# Reading a minibinder interface on a Fulvivirga thioesterase

The binder covered a surface of exposed strands and neighbouring loops, mixing charged side chains, small nonpolar patches and accessible backbone. This surface belonged to a thioesterase family protein from Fulvivirga.

Target sequence: MPYTHHIRVKEEHIDHMGHVNNVVYVQYVQDTAEAHWKNVANEEMIKGTLWIVIRHEIDYLSPAFAGDVLNATTWVEEAEGLKLPRFVSIKNQEGKDIIKARTLWCALDSKSHRPKRISEEMYTWFK

Starting minibinder, 89 residues: MSEIEEAKREGYEVFDVEIESKKGKKKVKAAIPGPKRNERRRKMYEKKKKKGKEYEFYFNNMVPVESDGPLNEEENKEVAKKLKEILEQ

Modelled complex:
Amino acid sequence: MPYTHHIRVKEEHIDHMGHVNNVVYVQYVQDTAEAHWKNVANEEMIKGTLWIVIRHEIDYLSPAFAGDVLNATTWVEEAEGLKLPRFVSIKNQEGKDIIKARTLWCALDSKSHRPKRISEEMYTWFK
Amino acid sequence: MSEIEEAKREGYEVFDVEIESKKGKKKVKAAIPGPKRNERRRKMYEKKKKKGKEYEFYFNNMVPVESDGPLNEEENKEVAKKLKEILEQ
Repeated sequence: MPYTHHIRVKEEHIDHMGHVNNVVYVQYVQDTAEAHWKNVANEEMIKGTLWIVIRHEIDYLSPAFAGDVLNATTWVEEAEGLKLPRFVSIKNQEGKDIIKARTLWCALDSKSHRPKRISEEMYTWFK
Repeated sequence: MSEIEEAKREGYEVFDVEIESKKGKKKVKAAIPGPKRNERRRKMYEKKKKKGKEYEFYFNNMVPVESDGPLNEEENKEVAKKLKEILEQ
């Protein structure tokens, strides 16, 4: 089941060109993933799991501006080995596509730092 | 300083709402762009109202800035419903 994270575009996110700096979208994508994880995982799993990003693929479709509210919709798909694909679609308050991202994440055990497989049970948490 | 004070300084209105969740009642502070500061916001609202989709305007334009724990998708929808009730009295 997709998850929506709402983002207030702050004045500090705006570059000298008058719109959101492209690097800031990486932060929005990661914030969205974190919000989804913290929404579905229990405290023990949050404490025991480190997520590391392996790849960001971002298409920049339209600019966003100070005062906009962005709606970042995210979901995961079936793991490719130890890598979990996550999609993020960010639209503005008018429904215009701002960015689309595909990201790859790996879960690590927080104590051993060894990769953790994404179990069938974990997939149900993201639903 | 605070997320709430920053939002108000930047022209957002902040509302206290209370929603029902599986964990009981949750208190949420939700920001939405103020109507006086944004002719674009007014046009967006009127467009949605003309189609009977006022709810979508509130959902798309709100930002929960403080809440009793993380909000899931259904809880975000409830926040938007409460904002609509408050603002369309």

Every structure and outcome here was computed, and none was measured. Each design carried one binder mutation and was compared with the best design so far.

## 1. p.Tyr12His

In the binder's first strand, p.Tyr12His gave a predicted loss. Tyrosine had packed against target Arg8 and Gly67 and hydrogen-bonded to the backbone of Gly67 and Asp68. Histidine kept only the Arg8 contact, probably because its smaller ring lacked the reach.

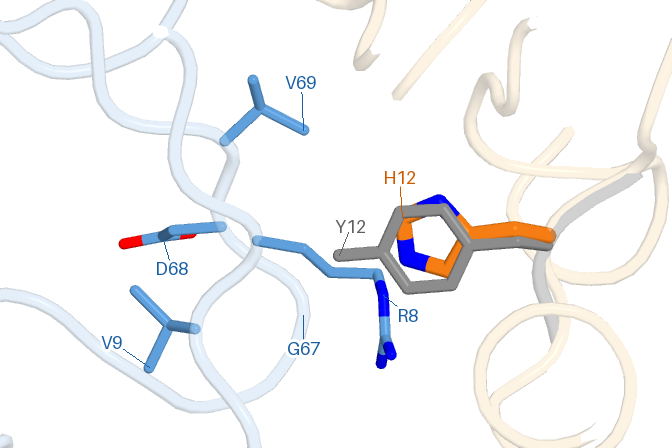
Binder mutation p.Tyr12His near target Arg8, Gly67 and Asp68, with the old side chain gray, the new one orange and target residues blue. Throughout, dashed lines are the polar contacts of just the one model drawn; some don't hold up in repeat predictions, and the text doesn't count them.

## 2. p.Glu3Gly

The first-helix mutation p.Glu3Gly was expected to reduce affinity sharply. Glutamate had formed salt bridges with target Arg8 and Lys10, whereas glycine only grazed Arg8. Besides removing the charge, glycine may have loosened the helix.

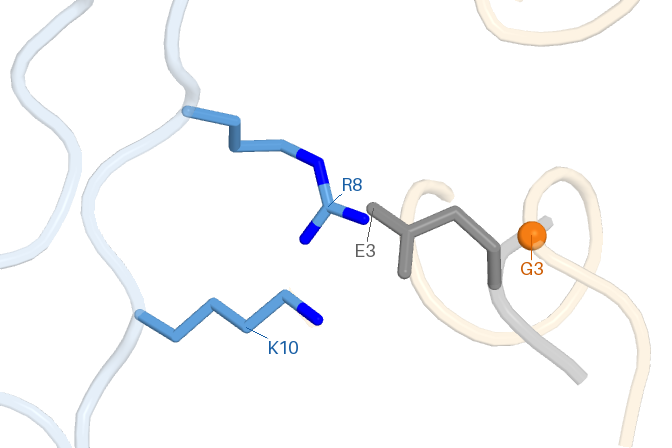
Mutation p.Glu3Gly beside target Arg8 and Lys10.

## 3. p.Glu6Pro

One turn along that helix, p.Glu6Pro was strongly disfavored by the calculation. Glutamate had paired with target Arg8 and Lys10, but the proline design could not be placed reliably. Proline lacks the amide hydrogen that a helix needs, so backbone disruption was a plausible cause.

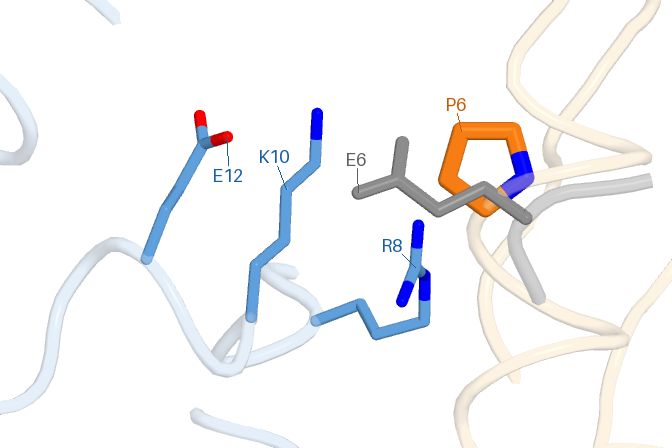
Mutation p.Glu6Pro, overlaid on the earlier pose, with target Arg8, Lys10 and Glu12.

## 4. p.Asn76Gln

With p.Asn76Gln in the fourth helix, the design outperformed the start in silico. Glutamine retained asparagine's hydrogen bond to the backbone of target Thr4 and added one to His6. Its extra methylene apparently let the amide reach both. This became the best design so far, and Gln76 was carried forward.

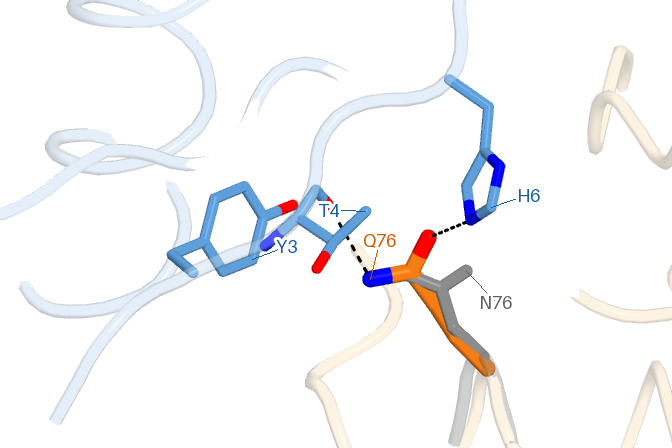
Mutation p.Asn76Gln with target Tyr3, Thr4 and His6.

## 5. p.Arg37Lys

The loop mutation p.Arg37Lys left predicted affinity essentially unchanged and was not kept. Arginine had merely brushed target Gly67, and lysine found no consistent partner, suggesting that little was at stake.

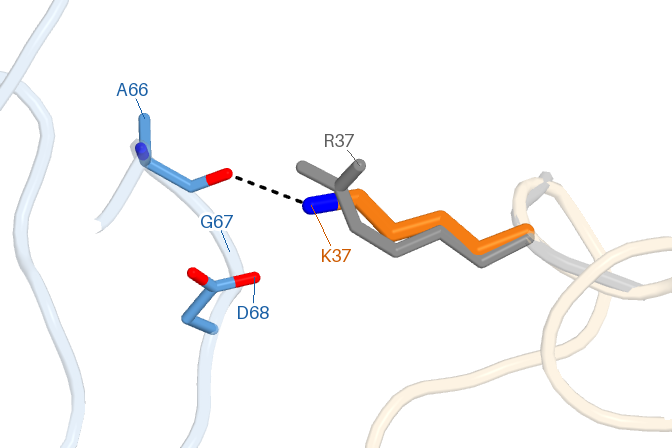
Mutation p.Arg37Lys near target Ala66, Gly67 and Asp68.

## 6. p.Ala7Gln

The design carrying p.Ala7Gln, in the first helix, was expected to be a weaker binder. Glutamine packed against target Arg8, as alanine had, and added a hydrogen bond to it. However, binder Glu3 lost its salt bridge to Arg8, and binder Tyr12 lost its bond to the target's Asp68 backbone. The larger side chain may have crowded its neighbours.

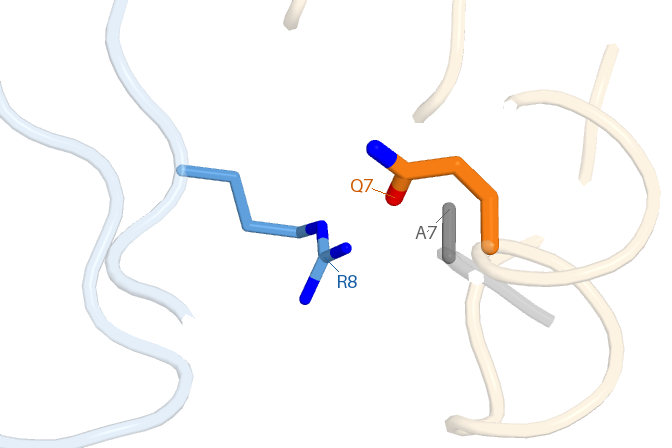
Mutation p.Ala7Gln beside target Arg8.

## 7. p.Glu10Trp

Also in the first helix, p.Glu10Trp underperformed in silico. Glutamate had formed a salt bridge with target Arg8, despite lying near the like-charged Glu11. The binder now adopted a different pose, with tryptophan against target Trp75, Phe87, Ser89 and Lys100. Trading a charge for a large ring may have made the original site less attractive.

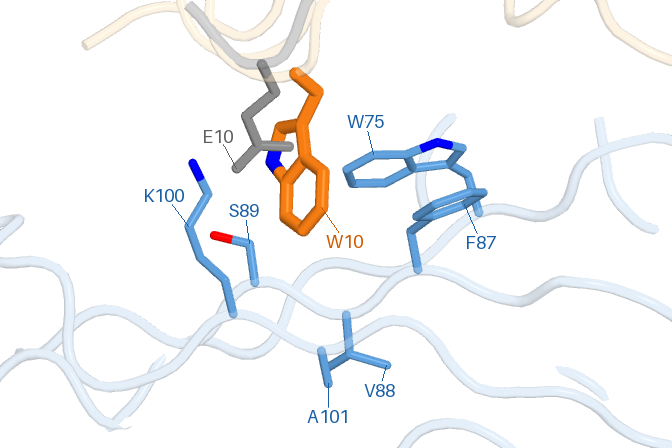
Mutation p.Glu10Trp with target Trp75, Phe87, Ser89 and Lys100, the old binder overlaid on the new pose.

## 8. p.Arg40Glu

The calculation was indifferent to p.Arg40Glu in the second helix, and arginine stayed. Its salt bridges to target Asp68 and Glu94 vanished, and glutamate made no lasting contact. Such bridges may contribute little when water competes for the charges.

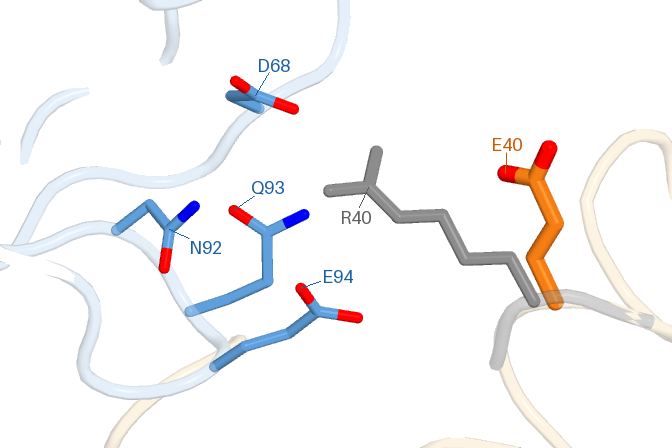
Mutation p.Arg40Glu near target Asp68 and Glu94.

## 9. p.Leu71Asn

A large predicted loss followed p.Leu71Asn, in a binder loop. Leucine's backbone had hydrogen-bonded to target Tyr3 and Asn39. Asparagine bonded to both and to the Thr4 backbone, but the pose shifted. Binder Glu3 lost its salt bridges to target Arg8 and Lys10, and binder Glu6 lost its bridge to Arg8. Local gains seemingly cost more elsewhere.

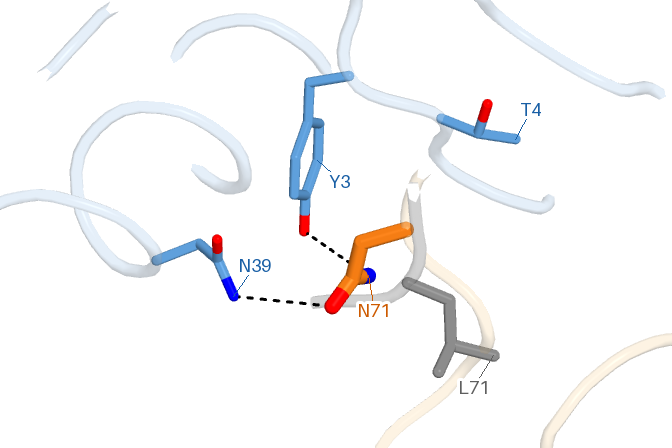
Mutation p.Leu71Asn with target Tyr3, Thr4 and Asn39, the old binder overlaid on the new pose.

## 10. p.Val63Ser

In the third strand, p.Val63Ser brought neither a predicted gain nor a loss, so valine remained. Valine had packed against target His6, Arg8 and Val69, while serine touched only Arg8. Binder Asn60 gained a hydrogen bond to the target's Gln93 backbone, but other contacts disappeared, and the tolerance had no clear explanation.

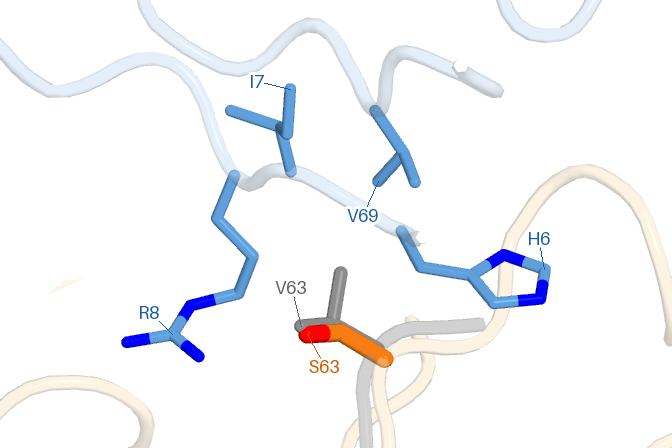
Mutation p.Val63Ser with target His6, Arg8 and Val69.

## 11. p.Glu3Asn

Back in the first helix, p.Glu3Asn was disfavored by the calculation. A hydrogen bond to target Arg8 replaced the salt bridges to Arg8 and Lys10. Together with the larger predicted loss for glycine, this suggested that a neutral polar group only partly substituted for the charge.

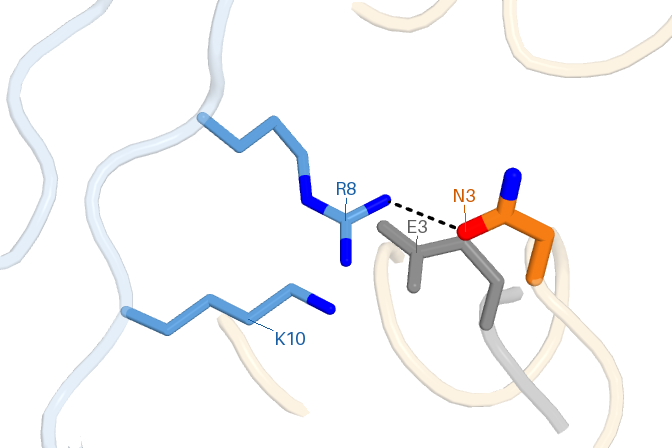
Mutation p.Glu3Asn beside target Arg8 and Lys10.

## 12. p.Met62Leu

The loop mutation p.Met62Leu performed about equally in silico and was not retained. Both residues packed against target His6 and hydrogen-bonded to it through their backbone, so either nonpolar side chain seemed adequate. Elsewhere, contacts were exchanged, with binder Pro70 taking over from Leu71 in bonding to target Asn39.

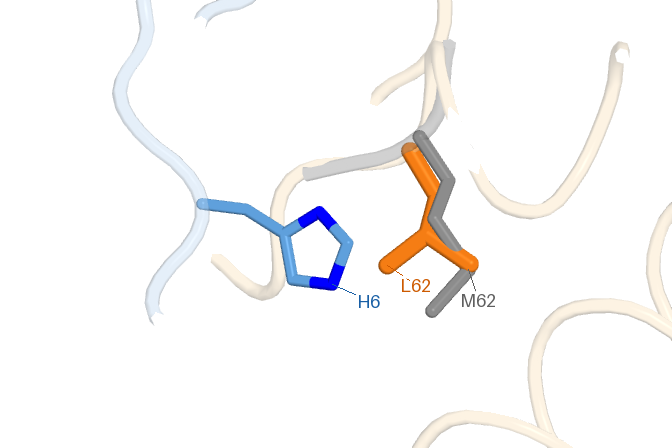
Mutation p.Met62Leu beside target His6.

## 13. p.Glu6Asp

Shortening a first-helix acid with p.Glu6Asp was not expected to alter affinity appreciably, and glutamate stayed. Aspartate lost the salt bridges to target Arg8 and Lys10 but also avoided the like-charged Glu12, perhaps balancing the cost. Proline's effect here therefore probably reflected more than lost bridges.

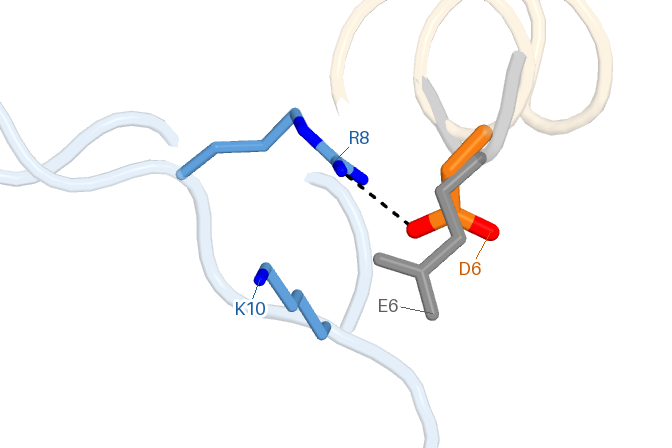
Mutation p.Glu6Asp near target Arg8 and Lys10.

## 14. p.Tyr12Trp

The first-strand mutation p.Tyr12Trp was expected to enhance affinity. Tryptophan gave up tyrosine's hydrogen bonds to the backbone of target Gly67 and Asp68, but packed against both, as well as Arg8 and Val69. Binder Val63 also gained contact with target Ile7. Considered alongside histidine, this suggested that broad aromatic coverage mattered most here. The design, carrying Trp12 and Gln76, became the best design so far.

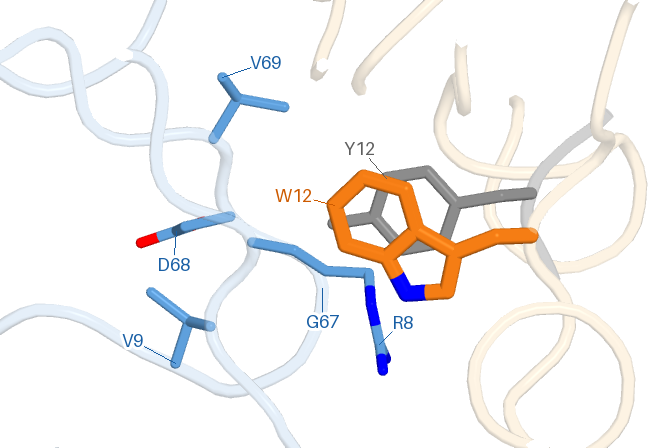
Mutation p.Tyr12Trp with target Arg8, Gly67, Asp68 and Val69.

## 15. p.Val63Leu

In the third strand, p.Val63Leu produced what was expected to be a much weaker binder. Leucine kept valine's contacts with target His6, Ile7 and Arg8 but lost Val69. Since serine had been tolerated, though before Trp12 was introduced, excess bulk was a likelier cause than that missing contact.

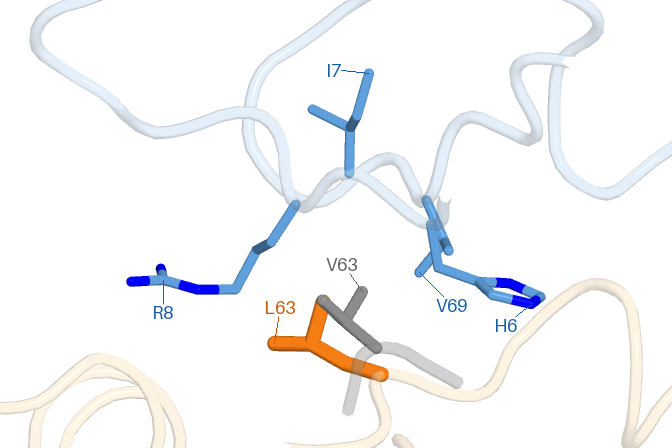
Mutation p.Val63Leu with target His6, Ile7, Arg8 and Val69.

## 16. p.Arg40Asn

Predicted affinity held steady with p.Arg40Asn in the second helix, and the mutation was not adopted. Like glutamate earlier, asparagine gave up the salt bridges to target Asp68 and Glu94 without finding a stable partner. Those bridges again appeared dispensable.

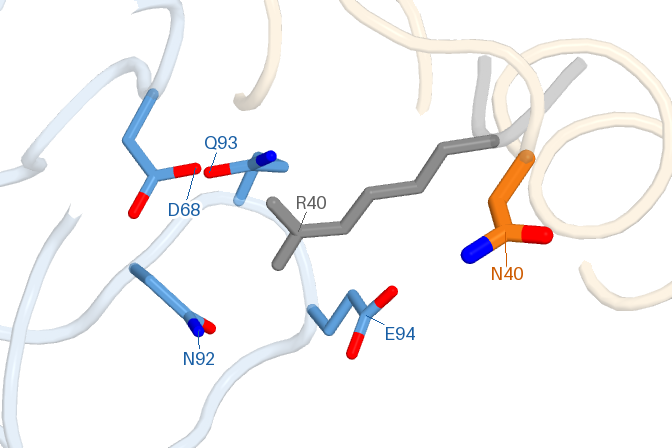
Mutation p.Arg40Asn near target Asp68 and Glu94.

## 17. p.Phe59Leu

The third-helix mutation p.Phe59Leu was neither favored nor disfavored by the calculation and was not kept. Phenylalanine had packed against target Thr4 and His6 and bonded to His6 through its backbone, whereas leucine only skimmed His6 and Asn71. New contacts from binder Pro70 to target Ala35 and Asn39 may have compensated.

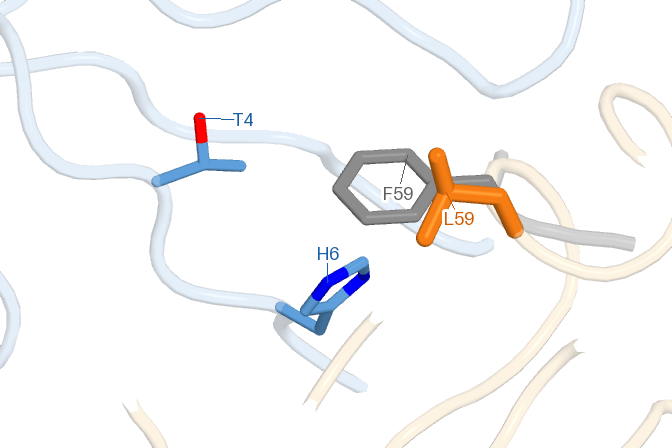
Mutation p.Phe59Leu with target Thr4 and His6.

## What the predictions favor on this surface

The best design overall was design 14, combining p.Asn76Gln and p.Tyr12Trp. It was expected to be a stronger binder than the start, and its interface was modelled with confidence.

Final sequence: MSEIEEAKREGWEVFDVEIESKKGKKKVKAAIPGPKRNERRRKMYEKKKKKGKEYEFYFNNMVPVESDGPLNEEEQKEVAKKLKEILEQ

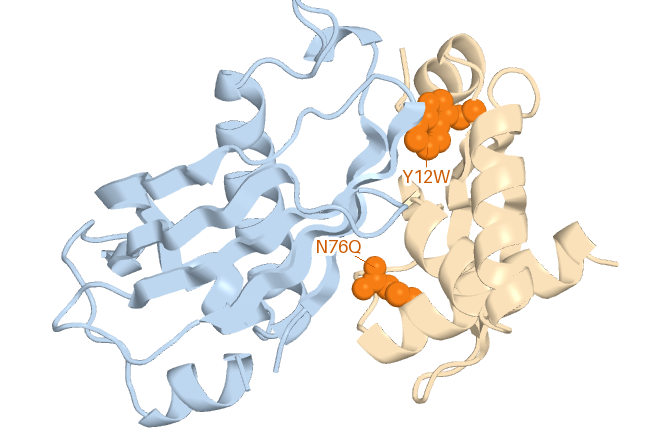
The final complex, with the target pale blue, the binder pale orange and the side chains that differ from the start as orange spheres.

Around target Arg8 and Lys10, the predictions favored glutamate at binder positions 3 and 10, with a small alanine at 7. They also favored a broad aromatic ring at binder position 12, covering target Arg8 and Gly67 to Val69, and a glutamine at 76, long enough to reach target Thr4 and His6. Binder position 63 suited a compact side chain, and leucine at 71 was preferred to asparagine. Binder positions 37, 40, 59 and 62 tolerated the substitutions tried.

The calculations argued against glycine or proline in the first helix, extra bulk at binder positions 7, 10 and 63, and a smaller ring at 12. They also disfavored new hydrogen bonds that came at the expense of the salt bridges between binder Glu3 and the target's basic patch.